Side-chain replacements in a minibinder for a DUF6378 domain-containing protein

The target is a DUF6378 domain-containing protein, modeled with this sequence: MSIDSTLQERGARYGKFLDHAQITQDLKKVMRDHPGWDRLEVDQMEALEMVAHKIGRILNGDPNYDDSWRDIAGYSALVEKRLGGEAI

The starting minibinder is: SVSQIIMDFKFALARVLARHGVAGDDLAQVDDAFDALKDDPDALDENSEIFKEAEKIAEDNINSLPPAAREEAEAELERFKERIRAALQ

Predicted starting complex, target first:
Amino acid sequence: MSIDSTLQERGARYGKFLDHAQITQDLKKVMRDHPGWDRLEVDQMEALEMVAHKIGRILNGDPNYDDSWRDIAGYSALVEKRLGGEAI
Amino acid sequence: SVSQIIMDFKFALARVLARHGVAGDDLAQVDDAFDALKDDPDALDENSEIFKEAEKIAEDNINSLPPAAREEAEAELERFKERIRAALQ
């Protein structure tokens, strides 16, 4: 409580700093709490959680870092390929 | 490019792991471990500590798979290592 007195004096900055983990956990909570979550296959669940992980990196970092966007596309494509009939 | 080689492998491995229900925290750990190879050129040496750690993290998850999926994932890991070696020449 008192250990971050400098940050408390900066008040407005304190509320501006969200770390990646908090963003990711909030997104996962929204998804997991929805009844639609229970209808997903395991790979759909895992892909959405990885997308949430990458959204957290974008929001908490440089939004122009293209690797995060490429990862979102990549994890989405894994599910698309299975739904399109990729074996196994 | 080295970055593309890492990305290709990440998604090839993730496809197998996610299809078999590997936990999301484990998949994120694999993802982070191989992303770390992009940050340091010395990490691309197979004998480096960073590369060995990434390989161990991948192998631990691969070893949890059924035999056919494990064989598929091991082949992807070997192909990745071959591509990195070729890119460093």

All structures here are computed, so every effect on binding is a prediction rather than a measurement.

The first mutant, R19V, is predicted to bind about as well as the starting design. Arg19, in the binder's first helix, lies against the target's Ile88 and hydrogen-bonds to its backbone. Valine keeps no steady contact, while the binder's Lys38 settles against the target's Asp67. The link to Ile88 appears dispensable, and the starting design remains the best design so far.

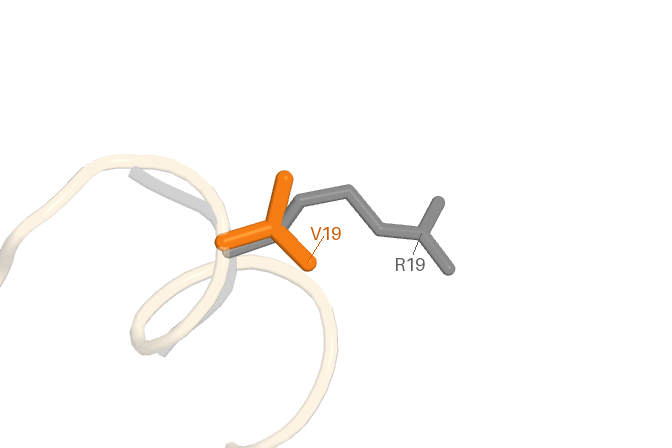
R19V, with the old binder overlaid on the new pose and no target residue near enough to draw; close-ups show old side chains in gray, new ones in orange and target residues in blue. Throughout, dashed lines are the polar contacts of just the one model drawn; the text goes by what most predictions agree on, which may be fewer bonds.

A28R, in the binder's second helix, leaves predicted binding essentially unchanged. Alanine touches the target's Met50, whereas the longer arginine rests against the target's His53. The new charge finds no salt bridge, and the exchange of neighbors looks like an even trade. Ala28 stays.

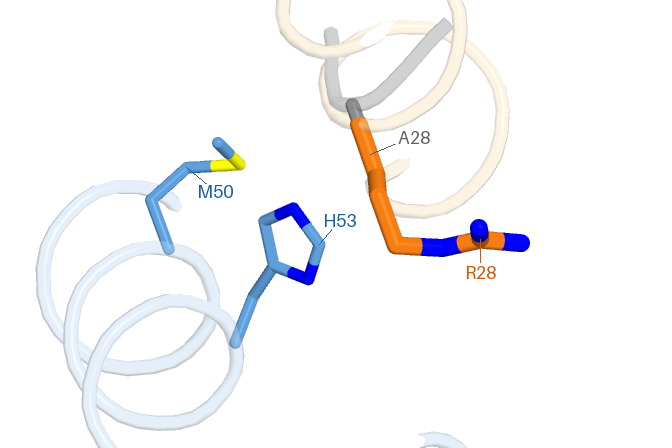
A28R with target residues Met50 and His53.

With D35N, the binder is predicted to bind much as before. Asp35, in the second helix, forms salt bridges with the target's Lys54 and Arg57 but also sits near the target's negatively charged Asp71. Neutral asparagine gives up the bridges and hydrogen-bonds to Asp71 instead. Relief from repulsion may offset the lost attraction, and the replacement is not kept.

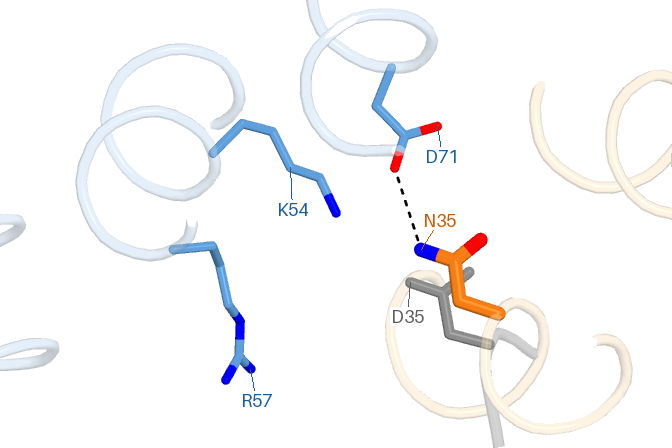
D35N with target residues Lys54, Arg57 and Asp71.

The D31W mutant is predicted to bind worse. Asp31, in the binder's second helix, touches the target's Met50, pairs with its Lys54 and hydrogen-bonds to its Tyr75, despite the like charge of Asp71 nearby. With tryptophan, the binder cannot be placed reliably. A bulky, uncharged ring probably fits poorly into this polar network, so Asp31 stays.

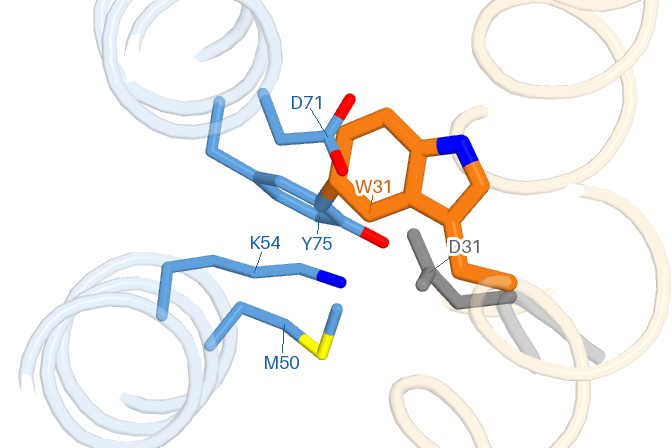
D31W with target residues Met50, Lys54, Asp71 and Tyr75.

K38L, farther along the same helix, is also predicted to bind worse and is set aside. The binder's Lys38 makes a salt bridge with the target's Asp67, which a hydrophobic leucine cannot do. Losing that pairing is a plausible cause, though the mutant's pose is too uncertain to show what happens.

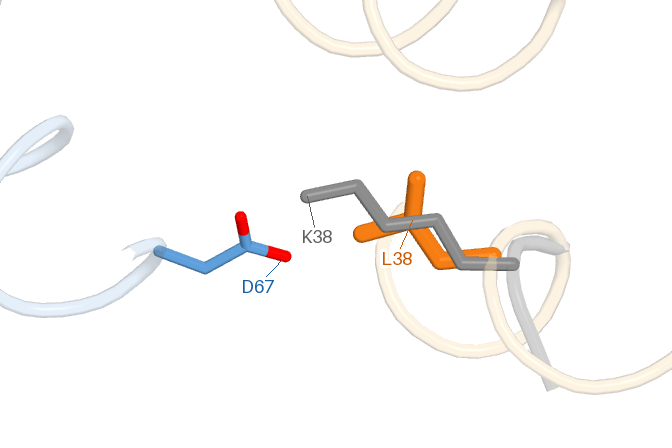
K38L overlaid on the earlier design's pose, with target residue Asp67.

Back in the first helix, A18N makes no real difference to predicted binding. Alanine touches the target's Asp43, and asparagine extends that contact to Glu46. The binder's Ser3 and Gln4 also gain hydrogen bonds to the target's Asp67 and Arg70, respectively. These additions bring no evident benefit, and Ala18 is retained.

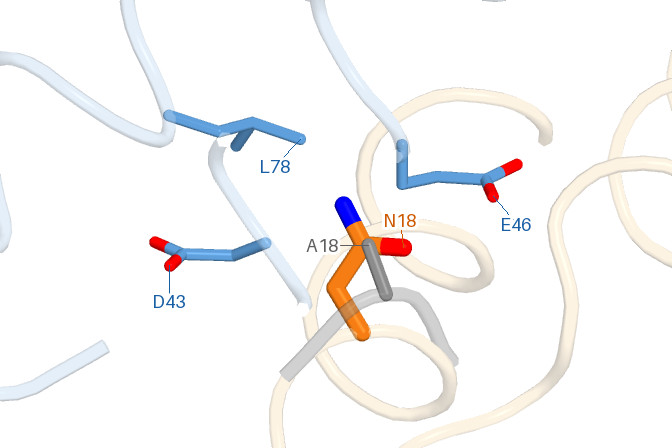
A18N with target residues Asp43, Glu46 and Leu78.

V22I is predicted to bind about equally well, though with some doubt. Val22 sits in the loop after the binder's first helix and only grazes the target's Glu46. The slightly larger isoleucine leaves the binder's placement uncertain, so its contacts cannot be interpreted. Valine stays.

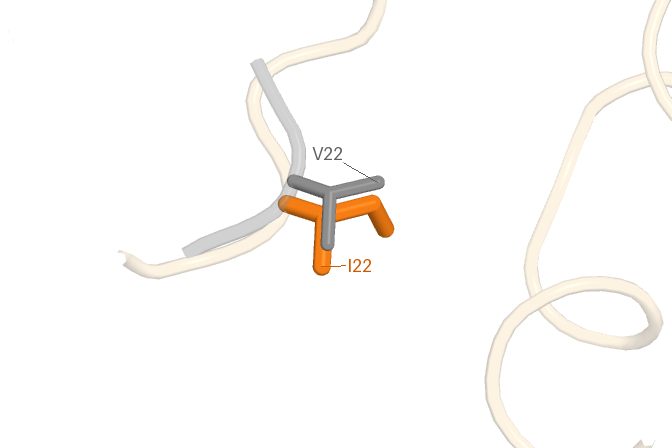
V22I, with no target residue close enough to be drawn.

Predicted binding holds steady with D32N. Asp32, in the binder's second helix, forms a salt bridge with the target's Arg57, while asparagine merely brushes Arg57 and His53. This bridge seems to contribute little, perhaps because water competes for both charges. The replacement is not adopted.

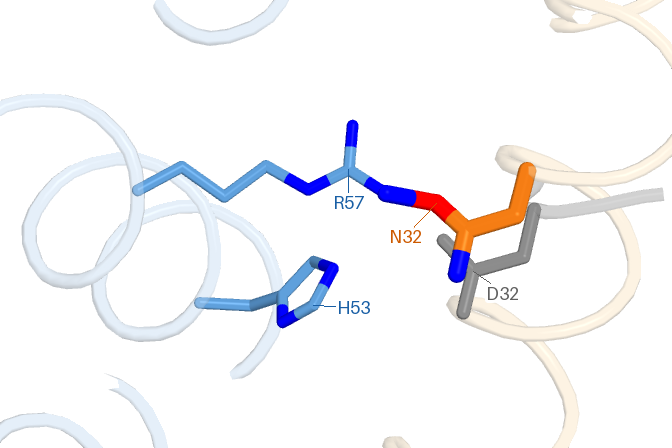
D32N with target residues His53 and Arg57.

The R15A mutant is predicted to bind neither better nor worse. Arg15, in the binder's first helix, leans on the target's Leu78, and alanine manages the same contact. That suggests the base of the side chain does the work, with little help from its charged tip. Arg15 remains.

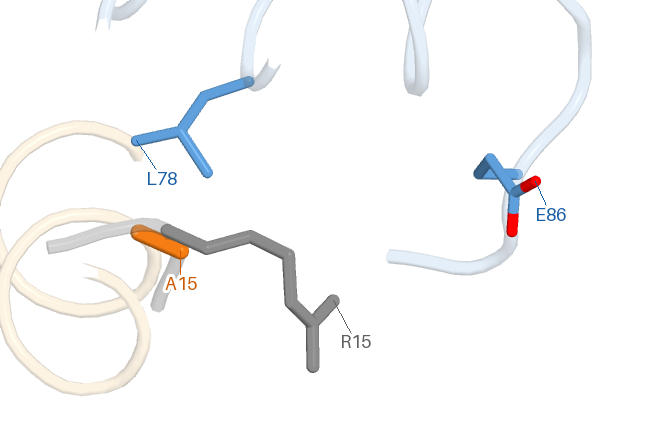
R15A with target residues Leu78 and Glu86.

For F11Y, also in the first helix, predicted binding is about level. Phenylalanine lies across the target's Asp71, Gly74 and Tyr75. Tyrosine keeps the latter two, hydrogen-bonds to Asp71 and reaches Leu78. Elsewhere, the binder's Gln4, Met7 and Asp31 gain contacts with the target's Arg70, Asp67 and Tyr75, respectively, while its Ala28 leaves the target's Met50. The hydroxyl's new bond may only repay the cost of shedding water, and tyrosine is not kept.

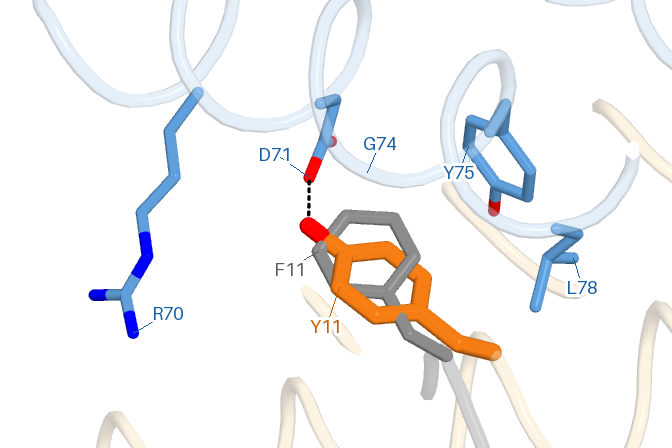
F11Y with target residues Arg70, Asp71, Gly74, Tyr75 and Leu78.

Next door, K10Y is predicted to bind worse. The binder's Lys10 forms a salt bridge with the target's Asp71, although the target's positive Lys54 is close by. Tyrosine removes the charge and adds a rigid ring, and no dependable pose emerges. Either change could be responsible, and the starting design is still the best design so far.

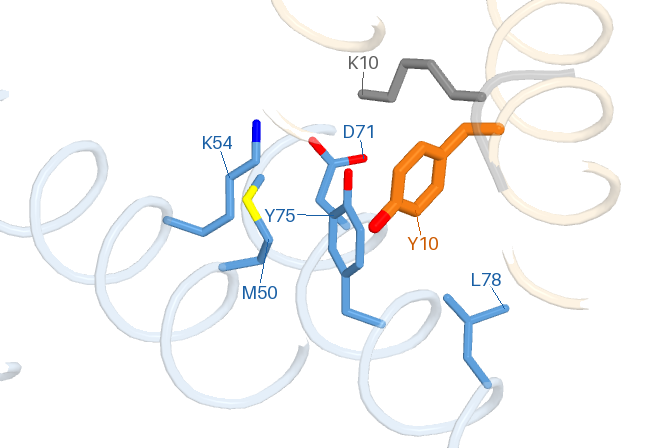
K10Y overlaid on the earlier design's pose, with target residues Met50, Lys54, Asp71, Tyr75 and Leu78.

G21K is predicted to bind better. Gly21, in the loop following the binder's first helix, hardly reaches the target's Val42, and lysine has no lasting contact with the target at all. The contacts do not explain the gain, although replacing a flexible glycine could alter the loop's shape. This mutant becomes the best design so far.

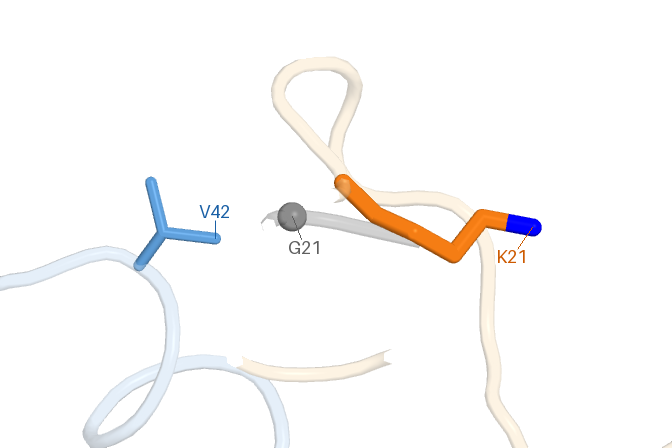
G21K with target residue Val42.

Adding M7F gives a mutant that is predicted to bind far better. Near the start of the binder's first helix, methionine and phenylalanine both rest against the target's Arg70. The binder's Gln4 gains a hydrogen bond to Arg70 and its Arg19 one to the target's Ile88 backbone, while its Ala18 moves off the target's Asp43 and Glu46. A flat ring can lie well against arginine, but these shifts suggest that the seating of the whole helix may matter too. The best design so far now carries G21K and M7F.

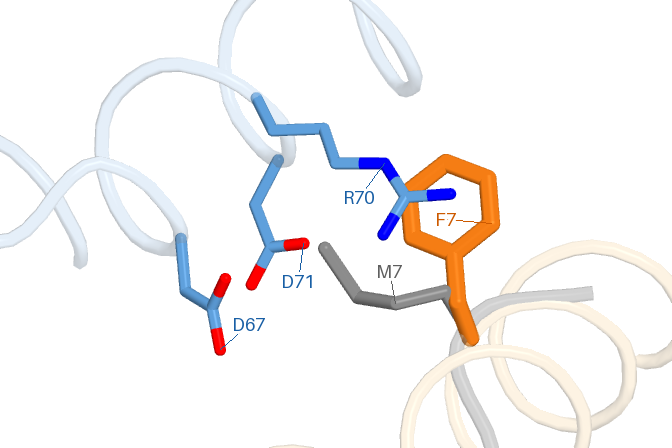
M7F with target residues Asp67, Arg70 and Asp71.

At the same position, F7S is predicted to bind about as well as that design. Serine makes no steady contact, so the ring's contact with the target's Arg70 disappears, as does the hydrogen bond from the binder's Gln4. The contacts do not explain this tolerance. Since a small polar residue suffices, the earlier gain may owe more to removing methionine than to adding a ring. Phe7 stays.

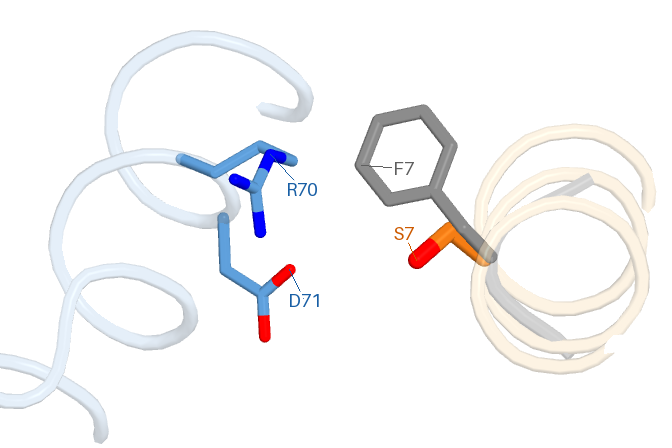
F7S with target residues Arg70 and Asp71.

With F11M, the binder is predicted to bind better. Methionine keeps phenylalanine's contacts with the target's Gly74 and Tyr75 but no longer presses on Asp71. The binder's Phe7 now reaches Gly74, its Ser3 takes over from Gln4 in bonding to the target's Arg70, and its Gly24 backbone gains a hydrogen bond to the target's Glu46. A flexible side chain may let the helix settle more comfortably than either aromatic ring does here. F11M joins G21K and M7F in the best design so far.

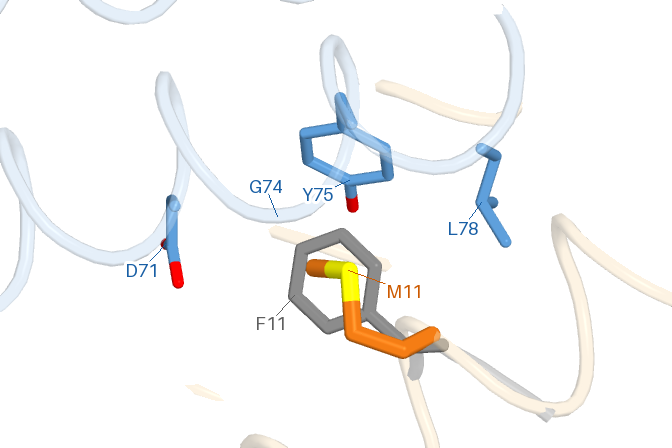
F11M with target residues Asp71, Gly74, Tyr75 and Leu78.

A18Q produces no appreciable change in predicted binding. In this design, the binder's Ala18 only skims the target's Asp43 and Ile88. Glutamine lies against both and against Leu78, hydrogen-bonding to Asp43 and the Leu78 backbone. The binder's Gln4 regains its bond to the target's Arg70, while its Arg15 loses touch with Ile88. As with asparagine, an amide here may gain little over its bonds to water, so alanine stays.

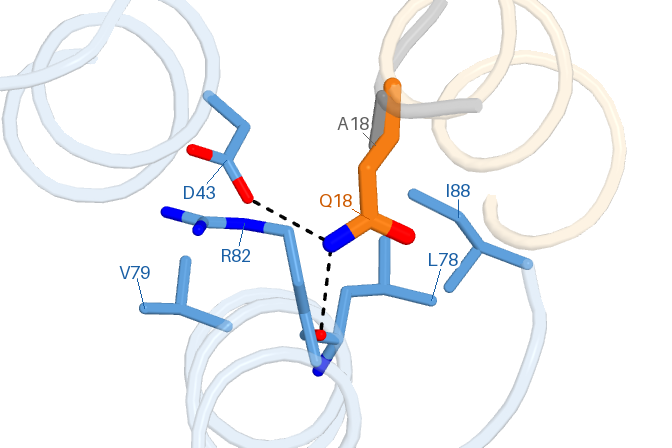
A18Q with target residues Asp43, Leu78, Val79, Arg82 and Ile88.

The A14F mutant is predicted to bind on a par with the best design so far. Ala14, in the binder's first helix, touches the target's Tyr75, and phenylalanine also reaches Asp43, Glu46, Ala47, Leu78 and Val79. The binder's Met11 gains contact with Leu78, and its Ala23 replaces Leu27 against Glu46. Covering acidic side chains may cancel the benefit of the added hydrophobic contact. The replacement is not kept.

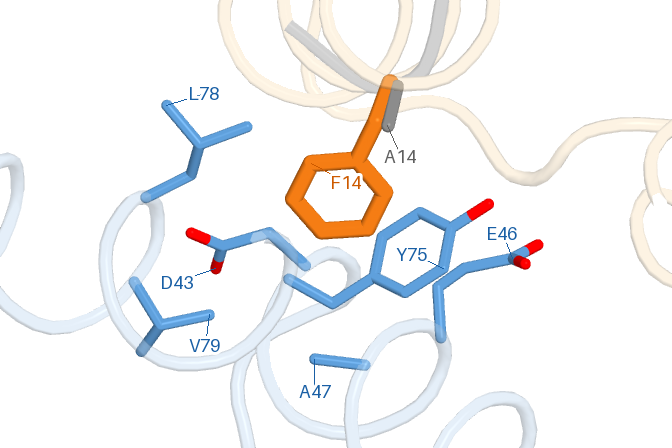
A14F with target residues Asp43, Glu46, Ala47, Tyr75, Leu78 and Val79.

F7M, which restores the original residue, is predicted to bind worse. Phenylalanine covers the target's Arg70 and Gly74, whereas methionine lies against Arg70 and Asp71, and the binder's Gly24 loses its backbone bond to the target's Glu46. Methionine thus trails phenylalanine with either Phe11 or Met11 nearby in the binder. Given serine's result, the likelier lesson is that methionine fits this spot poorly, and Phe7 is retained.

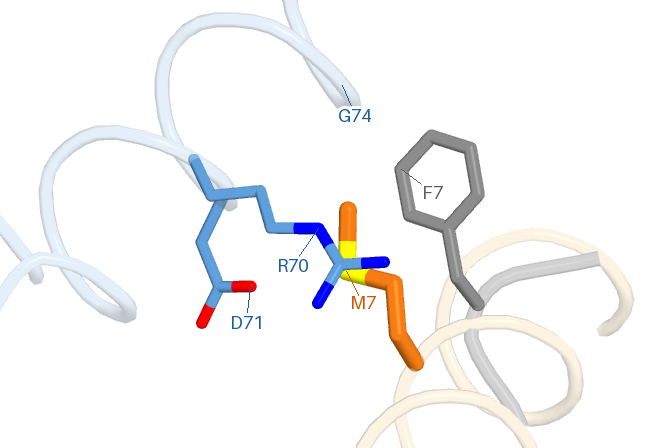
F7M with target residues Arg70, Asp71 and Gly74.

The best design overall combines M7F, F11M and G21K. It has a confidently modeled interface and is predicted to bind far better than the starting design.

Its sequence is: SVSQIIFDFKMALARVLARHKVAGDDLAQVDDAFDALKDDPDALDENSEIFKEAEKIAEDNINSLPPAAREEAEAELERFKERIRAALQ

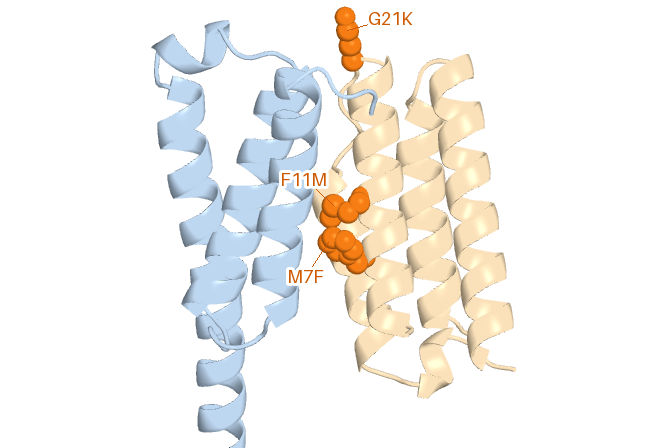
The final complex, with the target in pale blue, the binder in pale orange and the side chains that differ from the start as orange spheres.

For this target, the predictions favor a first helix that lies along the target's Arg70, Gly74 and Tyr75. Binder position 7 does well with phenylalanine, tolerates serine and fares worse with methionine. At position 11, methionine is preferred to phenylalanine or tyrosine. In the following loop, lysine is favored over glycine at position 21, for reasons the contacts leave open.

The predictions also favor keeping the binder's Lys10 for the target's Asp71, its Asp31 for the target's Lys54 and Tyr75, and its Lys38 for the target's Asp67. The large or hydrophobic replacements tried at these positions are best avoided, as each weakens predicted binding and leaves the pose uncertain. The binder's Arg15, Arg19, Asp32 and Asp35 seem individually less important, and larger side chains at its positions 14, 18 and 28 add or exchange contacts without any predicted gain.